Side-chain changes in a minibinder against YwnH

The target was the putative phosphinothricin acetyltransferase YwnH from Bacillaceae.

Target sequence: MVDMVMASVQVREMHRSDWERVRDIYKMGIEGGIATFETKAPDWEEWNKSKLTYGRLVAEIKGNVAGWVAITPYSSRQVYKGVVELGIYVDLDFQGNGIGSALIESILKICQKEGVWTIQAGVFPENIASLALHQKFGFNVVGRREKIAQLHGEWKDVLLLEKKI

Starting binder, 68 residues: REEILKKIKKMSAEEALQFFKDLLEEGKPKEAQEYAVLAVRQGKFSIKDYNKLIKIFAKFFDRYSDYF

Here is the predicted structure of the unmutated complex.
């Protein structure tokens, strides 16, 4: 079977024209209930303001954007300029195609080039797939924030994952 | 189903981790993931246990990439 992998995944820089699709994928992650504390997707202005201007990537498969990553600064304090937090979202209909791996591999290269020395991710403990994906790329659990906040009235733990570059 | 919940609840963290590893080796990634979620929700794991858990699943990630 020629497409035993189905089709190759291509990672590229996100453009403004990708926003509607990026937001739809974000909404899927919000609706899944194990990816984020967000209860509704931001508009472009909110998202654009919160994300670093580099490290905004989308993954395409057969010309369809099927996942994205972006990074946020850990702190406005200059001493933490090399510390970022990763957000990664994959379209549920495209899971199992290596999209998450392609996105993390690419963002790690960009972060290294940009002088990032620490990448963090907050992941719900129930999100086993995300934990496994991050561990594949060398992230480790460095802490558990017990009952740090509520999602739909339920107290949630967050695992803090970290990779040194 | 409820019997598996009771079984997992009685396991130590080390026993549960081995149980998930055995399921993954047996070609049962869906069950391994579902039961790991149950163990997580029971509050079974320390930070050290979480690092073992994610290493176990990451080892099988590429084998079961179509599932994950």
């Amino acid at each position: 079977m020629v497409d035993m992998v189905m089709a190759s995944v291509q990672v590229r820089e996100m453009h403004r024209s990708d926003w509607e699709r990026v937001r739809d994928i974000y909404k899927m992650g919000i609706e899944g209930g194990i990816a984020t504390f967000e209860t509704k997707a931001p508009d472009w202005e909110e998202w654009n303001k919160s994300k670093l201007t580099y490290g905004r990537l989308v993954a395409e498969i057969k010309g369809n954007v099927a996942g994205w990553v972006a990074i946020t600064p850990y702190s406005s304090r200059q001493v933490y300029k090399g510390v970022v937090e990763l957000g990664i979202y994959v379209d549920l209909d495209f899971q199992g195609n290596g999209i998450g791996s392609a996105l993390i591999e690419s963002i790690l290269k960009i972060c290294q080039k940009e002088g990032v020395w620490t990448i963090q991710a907050g992941v719900f403990p129930e999100n086993i797939a995300s934990l496994a994906l991050h561990q594949k790329f060398g992230f480790n659990v460095v802490g558990r924030r017990e009952k740090i906040a509520q999602l739909h009235g339920e107290w949630k733990d967050v695992l803090l994952l970290e990779k040194k570059i | 189903r409820e019997e598996i919940l009771k079984k997992i609840k009685k396991m130590s963290a080390e026993e549960a981790l081995q149980f998930f590893k055995d399921l993954l080796e047996e070609g049962k990634p869906k069950e391994a993931q579902e039961y790991a979620v149950l163990a997580v929700r029971q509050g079974k794991f320390s930070i050290k246990d979480y690092n073992k858990l994610i290493k176990i699943f990451a080892k099988f990630f590429d084998r079961y990439s179509d599932y994950f």

All structures and binding outcomes below were predicted by computation, not measured.

Trial 1. With tryptophan in place of Arg41 and alanine in place of Phe61, the binder was predicted to be far inferior. Its Arg41, in helix 3, had rested against target Glu126, which tryptophan only grazed. Its Phe61, in helix 4, had covered target Ala132 and Leu133, whereas alanine made no lasting contact. Either loss could have contributed, and the starting design remained the running best.

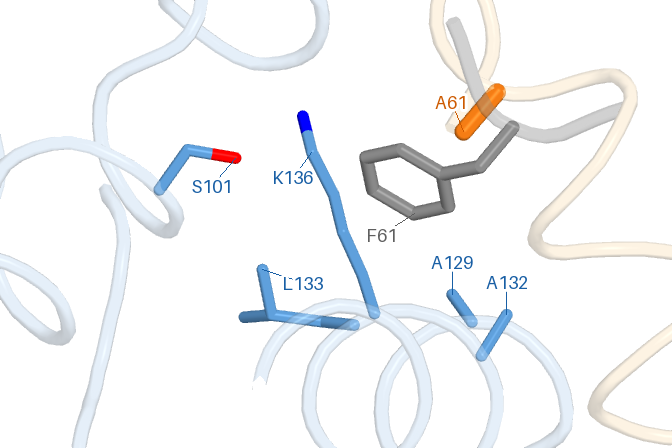
Alanine in place of Phe61 near target Ala132 and Leu133, with the old side chain gray, the new one orange and target residues blue. Each close-up shows one of several predicted models, with close polar atoms joined by dashes; the text goes by what most predictions agree on, which may be fewer bonds.

Trial 2. Given alanine in place of Phe45, the binder was expected to bind much less strongly. This loop residue had only brushed target Arg144, yet without its ring no reliable pose emerged. So slight a contact did not explain the result, and the ring may instead have supported the binder's fold. The change was dropped.

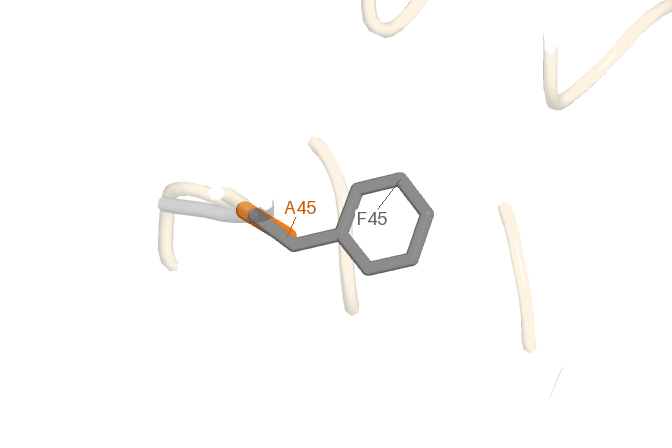
Alanine in place of Phe45, with no target residue close enough to be drawn.

Trial 3. Leucine was tested in place of Phe68. The predicted outcome was a loss of affinity. At the binder's C-terminus, phenylalanine had lain against target Ala129. Leucine touched target Ala129, Ser130 and Leu133, and its backbone formed a hydrogen bond with that of target Gly100. These added contacts did not account for the decline, and phenylalanine stayed.

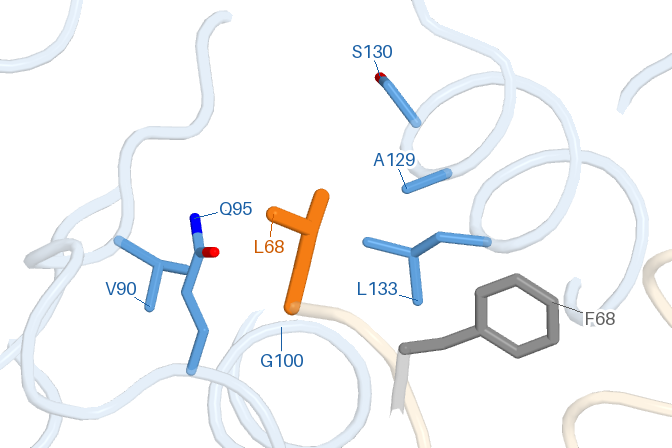
Leucine in place of Phe68 near target Gly100, Ala129, Ser130 and Leu133, with the old binder laid onto the new pose.

Trial 4. Proline in place of Phe45 was likely to be highly detrimental to binding, relative to the running best. As with alanine, marginal contact with target Arg144 gave way to an uncertain pose. Both replacements removed the aromatic ring, suggesting that the binder's loop depended on it, and Phe45 was retained.

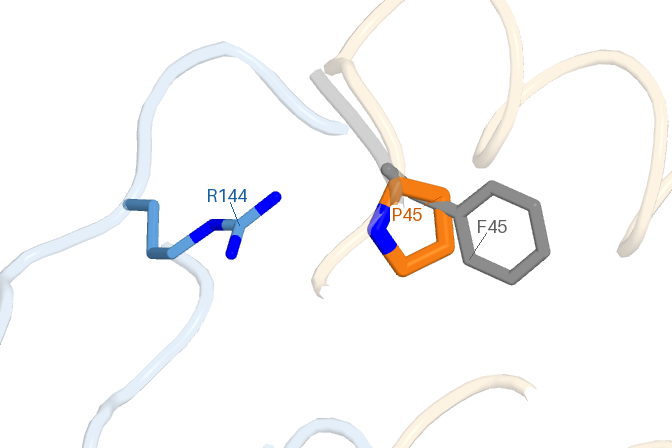
Proline in place of Phe45, beside target Arg144.

Trial 5. With valine in place of Leu53, the modelled binder was far inferior. Leucine, in helix 4, had scarcely reached target Ile128, and the variant could not be placed reliably on the target. Valine is shorter and less suited to helices, so the cost may have arisen within the binder. Leucine stayed.

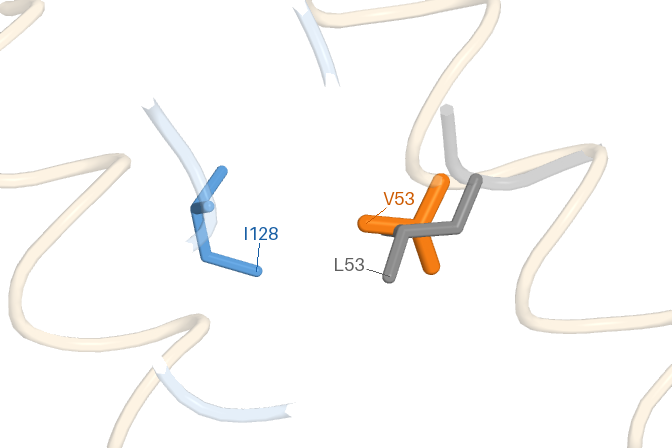
Valine in place of Leu53, near target Ile128.

Trial 6. Histidine in place of Ile47 was predicted to make the binder bind much less strongly. From helix 4, isoleucine had packed against Val141, Gly143 and Arg144 on a target strand, while histidine merely grazed Arg144. The pose shifted, separating binder Gln33 and Ala36 from target Ile128 and bringing binder Arg41 near the like-charged target Lys156. Binder Tyr50 left target Val141, met Leu131 and hydrogen-bonded to the Pro125 backbone. A polar ring probably fitted the strand surface poorly, and it was rejected.

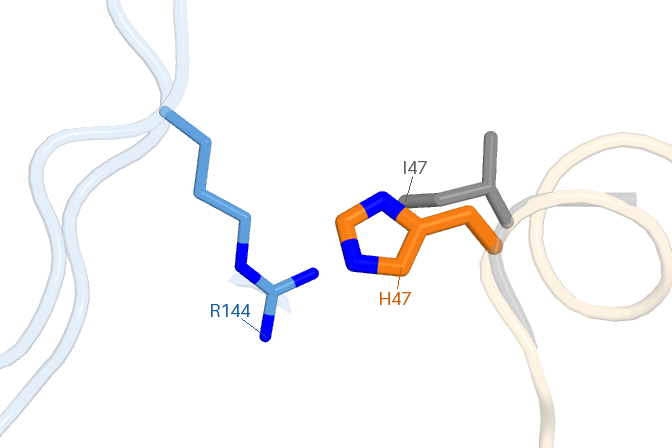
Histidine in place of Ile47 near target Arg144, with the old binder laid onto the new pose.

Trial 7. The change was lysine in place of Arg41. The predicted outcome was a large loss of affinity. Lysine preserved the positive charge but did not maintain arginine's contact with target Glu126. Charge alone thus appeared insufficient, perhaps because arginine's longer reach and flat end group also mattered. Arginine stayed.

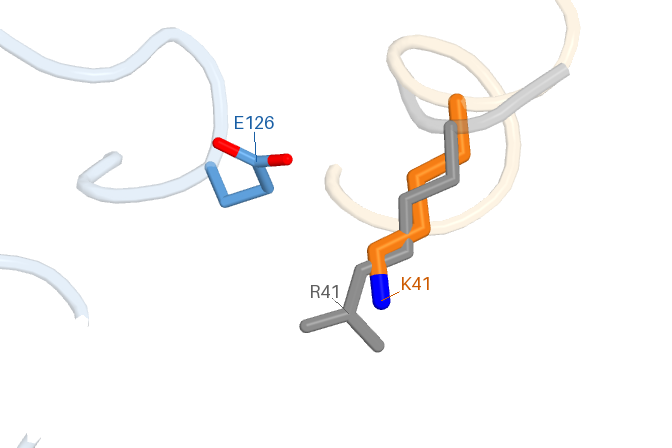
Lysine in place of Arg41, near target Glu126.

Trial 8. Isoleucine in place of Ala58 was expected to be very harmful to binding. Both residues, in helix 4, contacted Ala132 and Gln135 on a target helix, but isoleucine came with a shifted pose. Binder Gln33 and Ala36 left target Ile128, and binder Ile47 left target Val141. New contacts formed with target Ala129, Ile34 and the Gly33 backbone. The branched side chain probably crowded the closely apposed helices, and it was not kept.

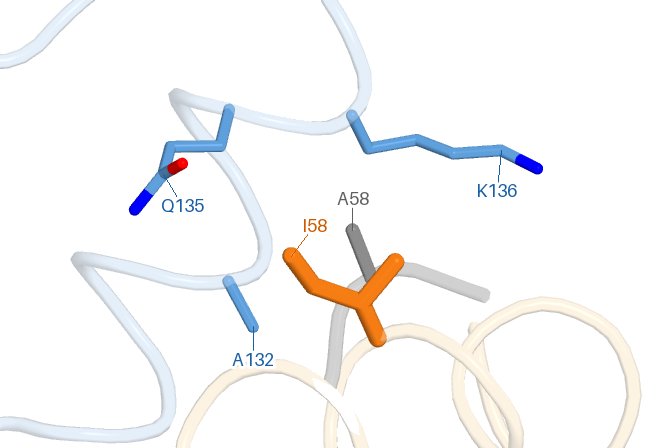
Isoleucine in place of Ala58, facing target Ala132, Gln135 and Lys136.

Trial 9. With phenylalanine in place of Ala58 and tyrosine in place of Phe61, the binder was predicted to be far inferior. The original pair had covered target Ala132, Leu133 and Gln135, but the variant had no dependable pose. Crowding at position 58 would fit trial 8, although this trial could not separate the two changes. Both were dropped.

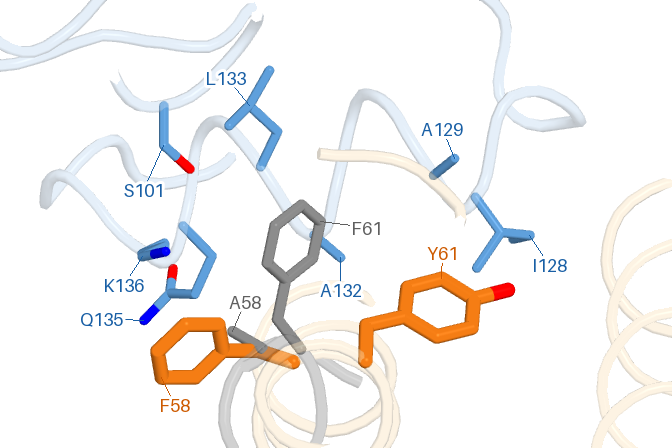
Phenylalanine in place of Ala58 and tyrosine in place of Phe61, near target Ala132, Leu133 and Gln135.

Trial 10. Carrying tyrosine in place of Arg41, the binder was expected to bind less strongly. Tyrosine still lay against target Glu126, and the decline was smaller than with lysine. Its ring may have reproduced some of arginine's flat surface while lacking the charge that complements glutamate. Arginine was again retained.

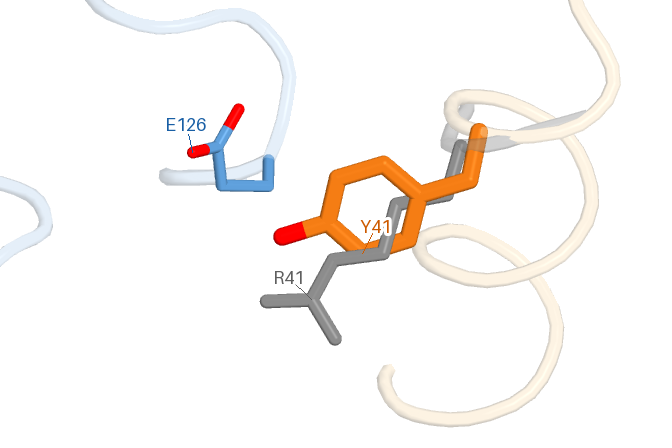
Tyrosine in place of Arg41, beside target Glu126.

Trial 11. Valine was tested in place of Ile47. The predicted outcome was a gain of affinity. It contacted the same target residues as isoleucine, Val141, Gly143 and Arg144, so the contacts alone did not explain the gain. Together with the histidine result, it suggested that a compact nonpolar side chain sat best against this strand. This variant became the running best.

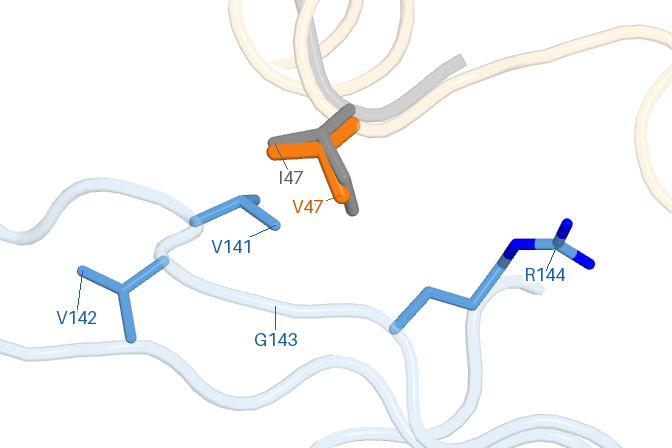
Valine in place of Ile47, against target Val141, Gly143 and Arg144.

Trial 12. Leucine in place of Val37, together with phenylalanine in place of Tyr50, was likely to be highly detrimental to binding. Leucine, in helix 3, kept valine's contact with target Glu126. Phenylalanine, in helix 4, kept target Pro125 and Leu159 but lost Val141. Binder Phe45 gained a backbone hydrogen bond to target Arg144, while binder Ala36 and Arg41 lost target Ile128 and Glu126, respectively. The larger leucine may have disturbed the seating of helix 3, but it was not tested alone. Neither change was kept.

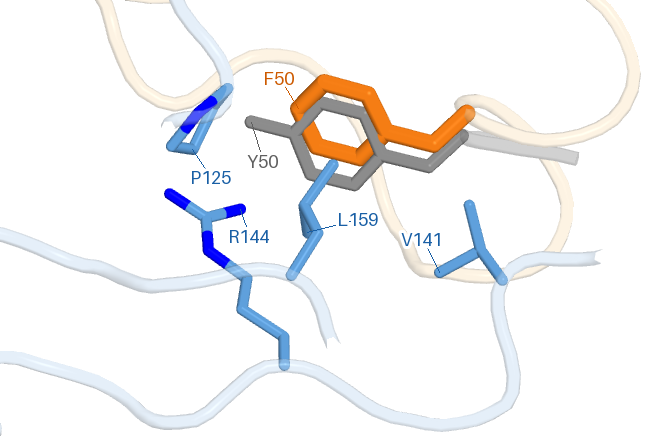
Phenylalanine in place of Tyr50, near target Pro125, Val141, Arg144 and Leu159.

Trial 13. With arginine in place of Gln33, the binder was predicted to be superior. Both side chains, in helix 3, packed against target Ile128, and binder Phe68 now also reached target Ile128 and Ala132. Arginine's long aliphatic stem may have covered the hydrophobic isoleucine better, though no salt bridge appeared. The change joined Val47 in the running best.

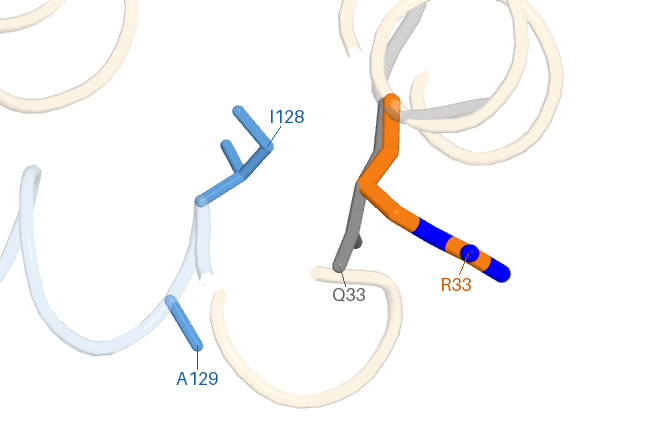
Arginine in place of Gln33, near target Ile128 and Ala129.

Trial 14. Given alanine in place of Ile54 and glutamate in place of Asp66, both in helix 4, the binder was expected to bind more strongly. Alanine preserved isoleucine's contacts with target Leu131 and Gln135. Aspartate had only skimmed Gln95 and Gly96 in a target loop, whereas the longer glutamate packed against Gln95. Binder Phe61 lost a contact with target Lys136, and binder Phe68 one with target Ala132. Less crowding, longer reach or both may have helped, and the two changes were carried forward together.

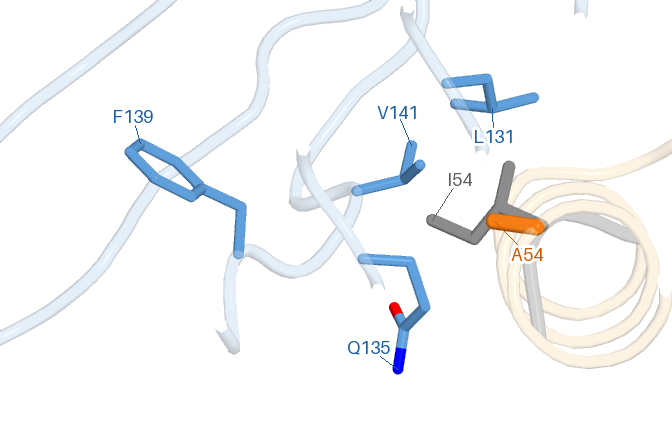
Alanine in place of Ile54, near target Leu131, Gln135, Phe139 and Val141.

Trial 15. The change was proline in place of Tyr67. The predicted outcome was a loss of affinity. Neither residue touched the target consistently, so direct contacts offered no explanation. Proline may have distorted the end of helix 4, between the binder's contacting residues Glu66 and Phe68. Tyrosine stayed.

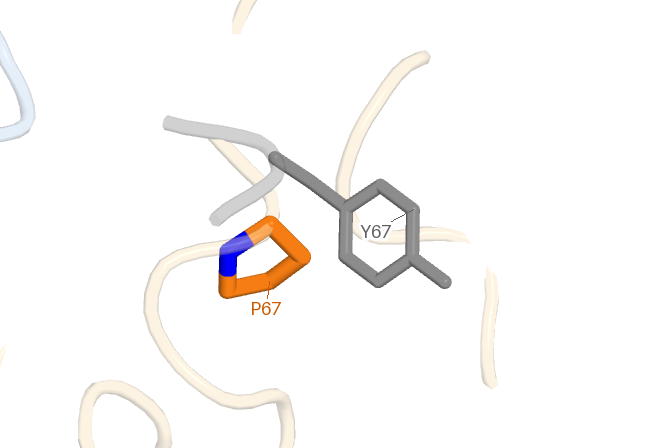
Proline in place of Tyr67, with no target residue close enough to be drawn.

Trial 16. Phenylalanine in place of Tyr50, this time alone, was likely to be about neutral for binding. The ring still contacted target Pro125, Val141 and Leu159, and binder Phe45 gained a backbone hydrogen bond to target Arg144. The hydroxyl seemed dispensable on this nonpolar patch, which pointed to Leu37 in trial 12, albeit in an earlier design. The running best was unchanged.

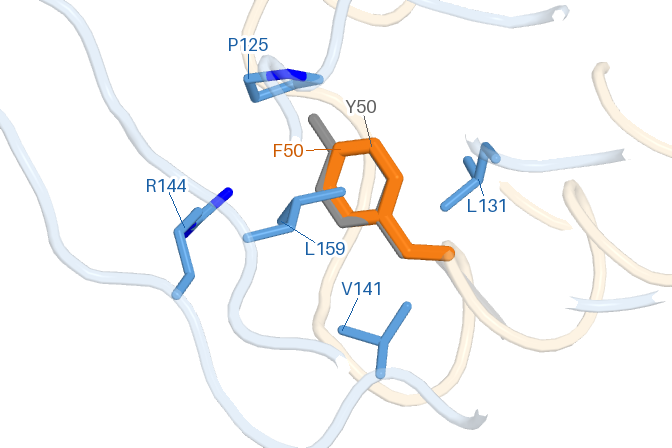
Phenylalanine in place of Tyr50, among target Pro125, Leu131, Val141 and Leu159.

Trial 17. With serine in place of Val37 and phenylalanine in place of Tyr50, the modelled binder was inferior. Serine kept contact with target Glu126 and hydrogen-bonded to its backbone, while phenylalanine added target Arg144 to the ring's previous partners. The backbones of binder Phe45 and Phe68 formed hydrogen bonds to target Arg144 and Gln95, respectively, but Phe68 left target Ile128. Since Phe50 alone had been about neutral, serine was the probable cause, perhaps because its hydrogen bond did not make up for valine's nonpolar packing. Both changes were dropped.

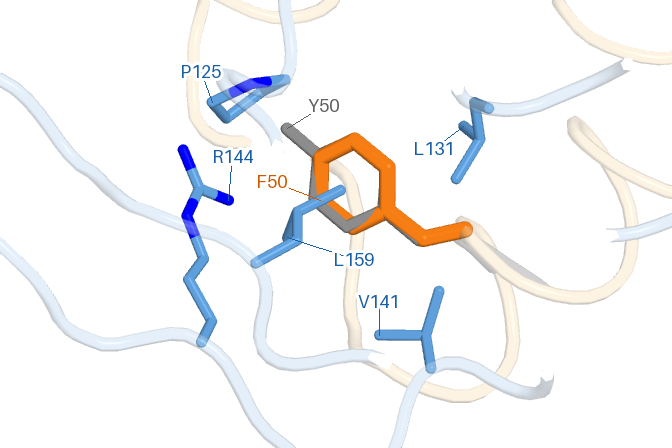
Phenylalanine in place of Tyr50, near target Pro125, Val141, Arg144 and Leu159.

Trial 18. With tyrosine in place of Phe61, the binder was predicted to bind about as strongly. The ring still covered target Ala132 and Leu133, so the hydroxyl appeared tolerated, which pointed to Phe58 in the earlier design of trial 9. Binder Arg41 lost its contact with target Glu126 at no evident cost, suggesting that this contact did not fully explain the preference for arginine. The running best was unchanged.

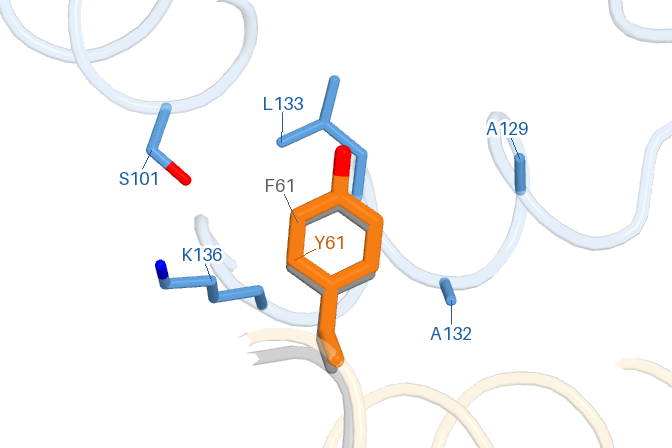
Tyrosine in place of Phe61, beside target Ala132, Leu133 and Lys136.

The best design overall came from trial 14 and carried Arg33, Val47, Ala54 and Glu66. It had a confidently modelled interface and was predicted to bind far better than the starting design.

Final binder: REEILKKIKKMSAEEALQFFKDLLEEGKPKEAREYAVLAVRQGKFSVKDYNKLAKIFAKFFDRYSEYF

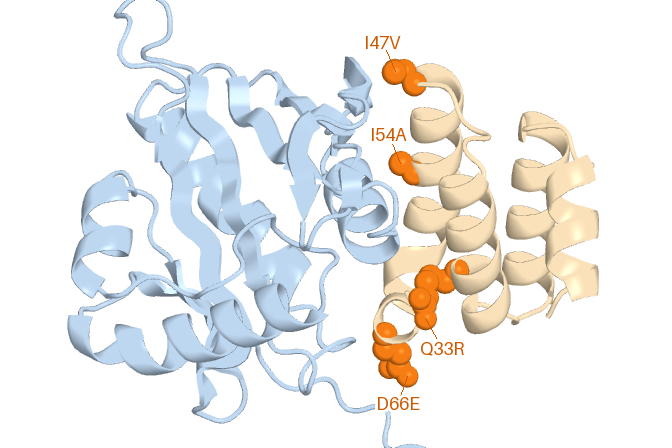
The final complex, with the target pale blue, the binder pale orange and the side chains that differ from the start as orange spheres.

Against the target helix spanning Ile128 to Lys136, the predictions favored small side chains flanked by larger ones. Binder position 58 needed to stay small, and alanine also suited 54, although it was only tested alongside Glu66, which reached target Gln95. Aromatic rings at 57, 61 and 68 covered target Ile128, Ala129, Ala132 and Leu133, with arginine preferred to glutamine at 33 beside Ile128. Against the target's strands and adjacent loop, the predictions favored valine at 47, either tyrosine or phenylalanine at 50, and valine at 37 and arginine at 41 beside Glu126. Binder Asn51 hydrogen-bonded to the target Val141 backbone and binder Asp62 formed a salt bridge with target Lys136, but neither was varied.

The predictions disfavored bulk at 58, a polar ring at 47, leucine at 68, proline at 67 and probably leucine or serine at 37. They also argued against replacing binder Phe45 or Leu53, which hardly touched the target but may have supported the fold. Added contacts and hydrogen bonds did not by themselves improve predicted binding, which appeared to depend more on side chains sized to keep both binder helices seated.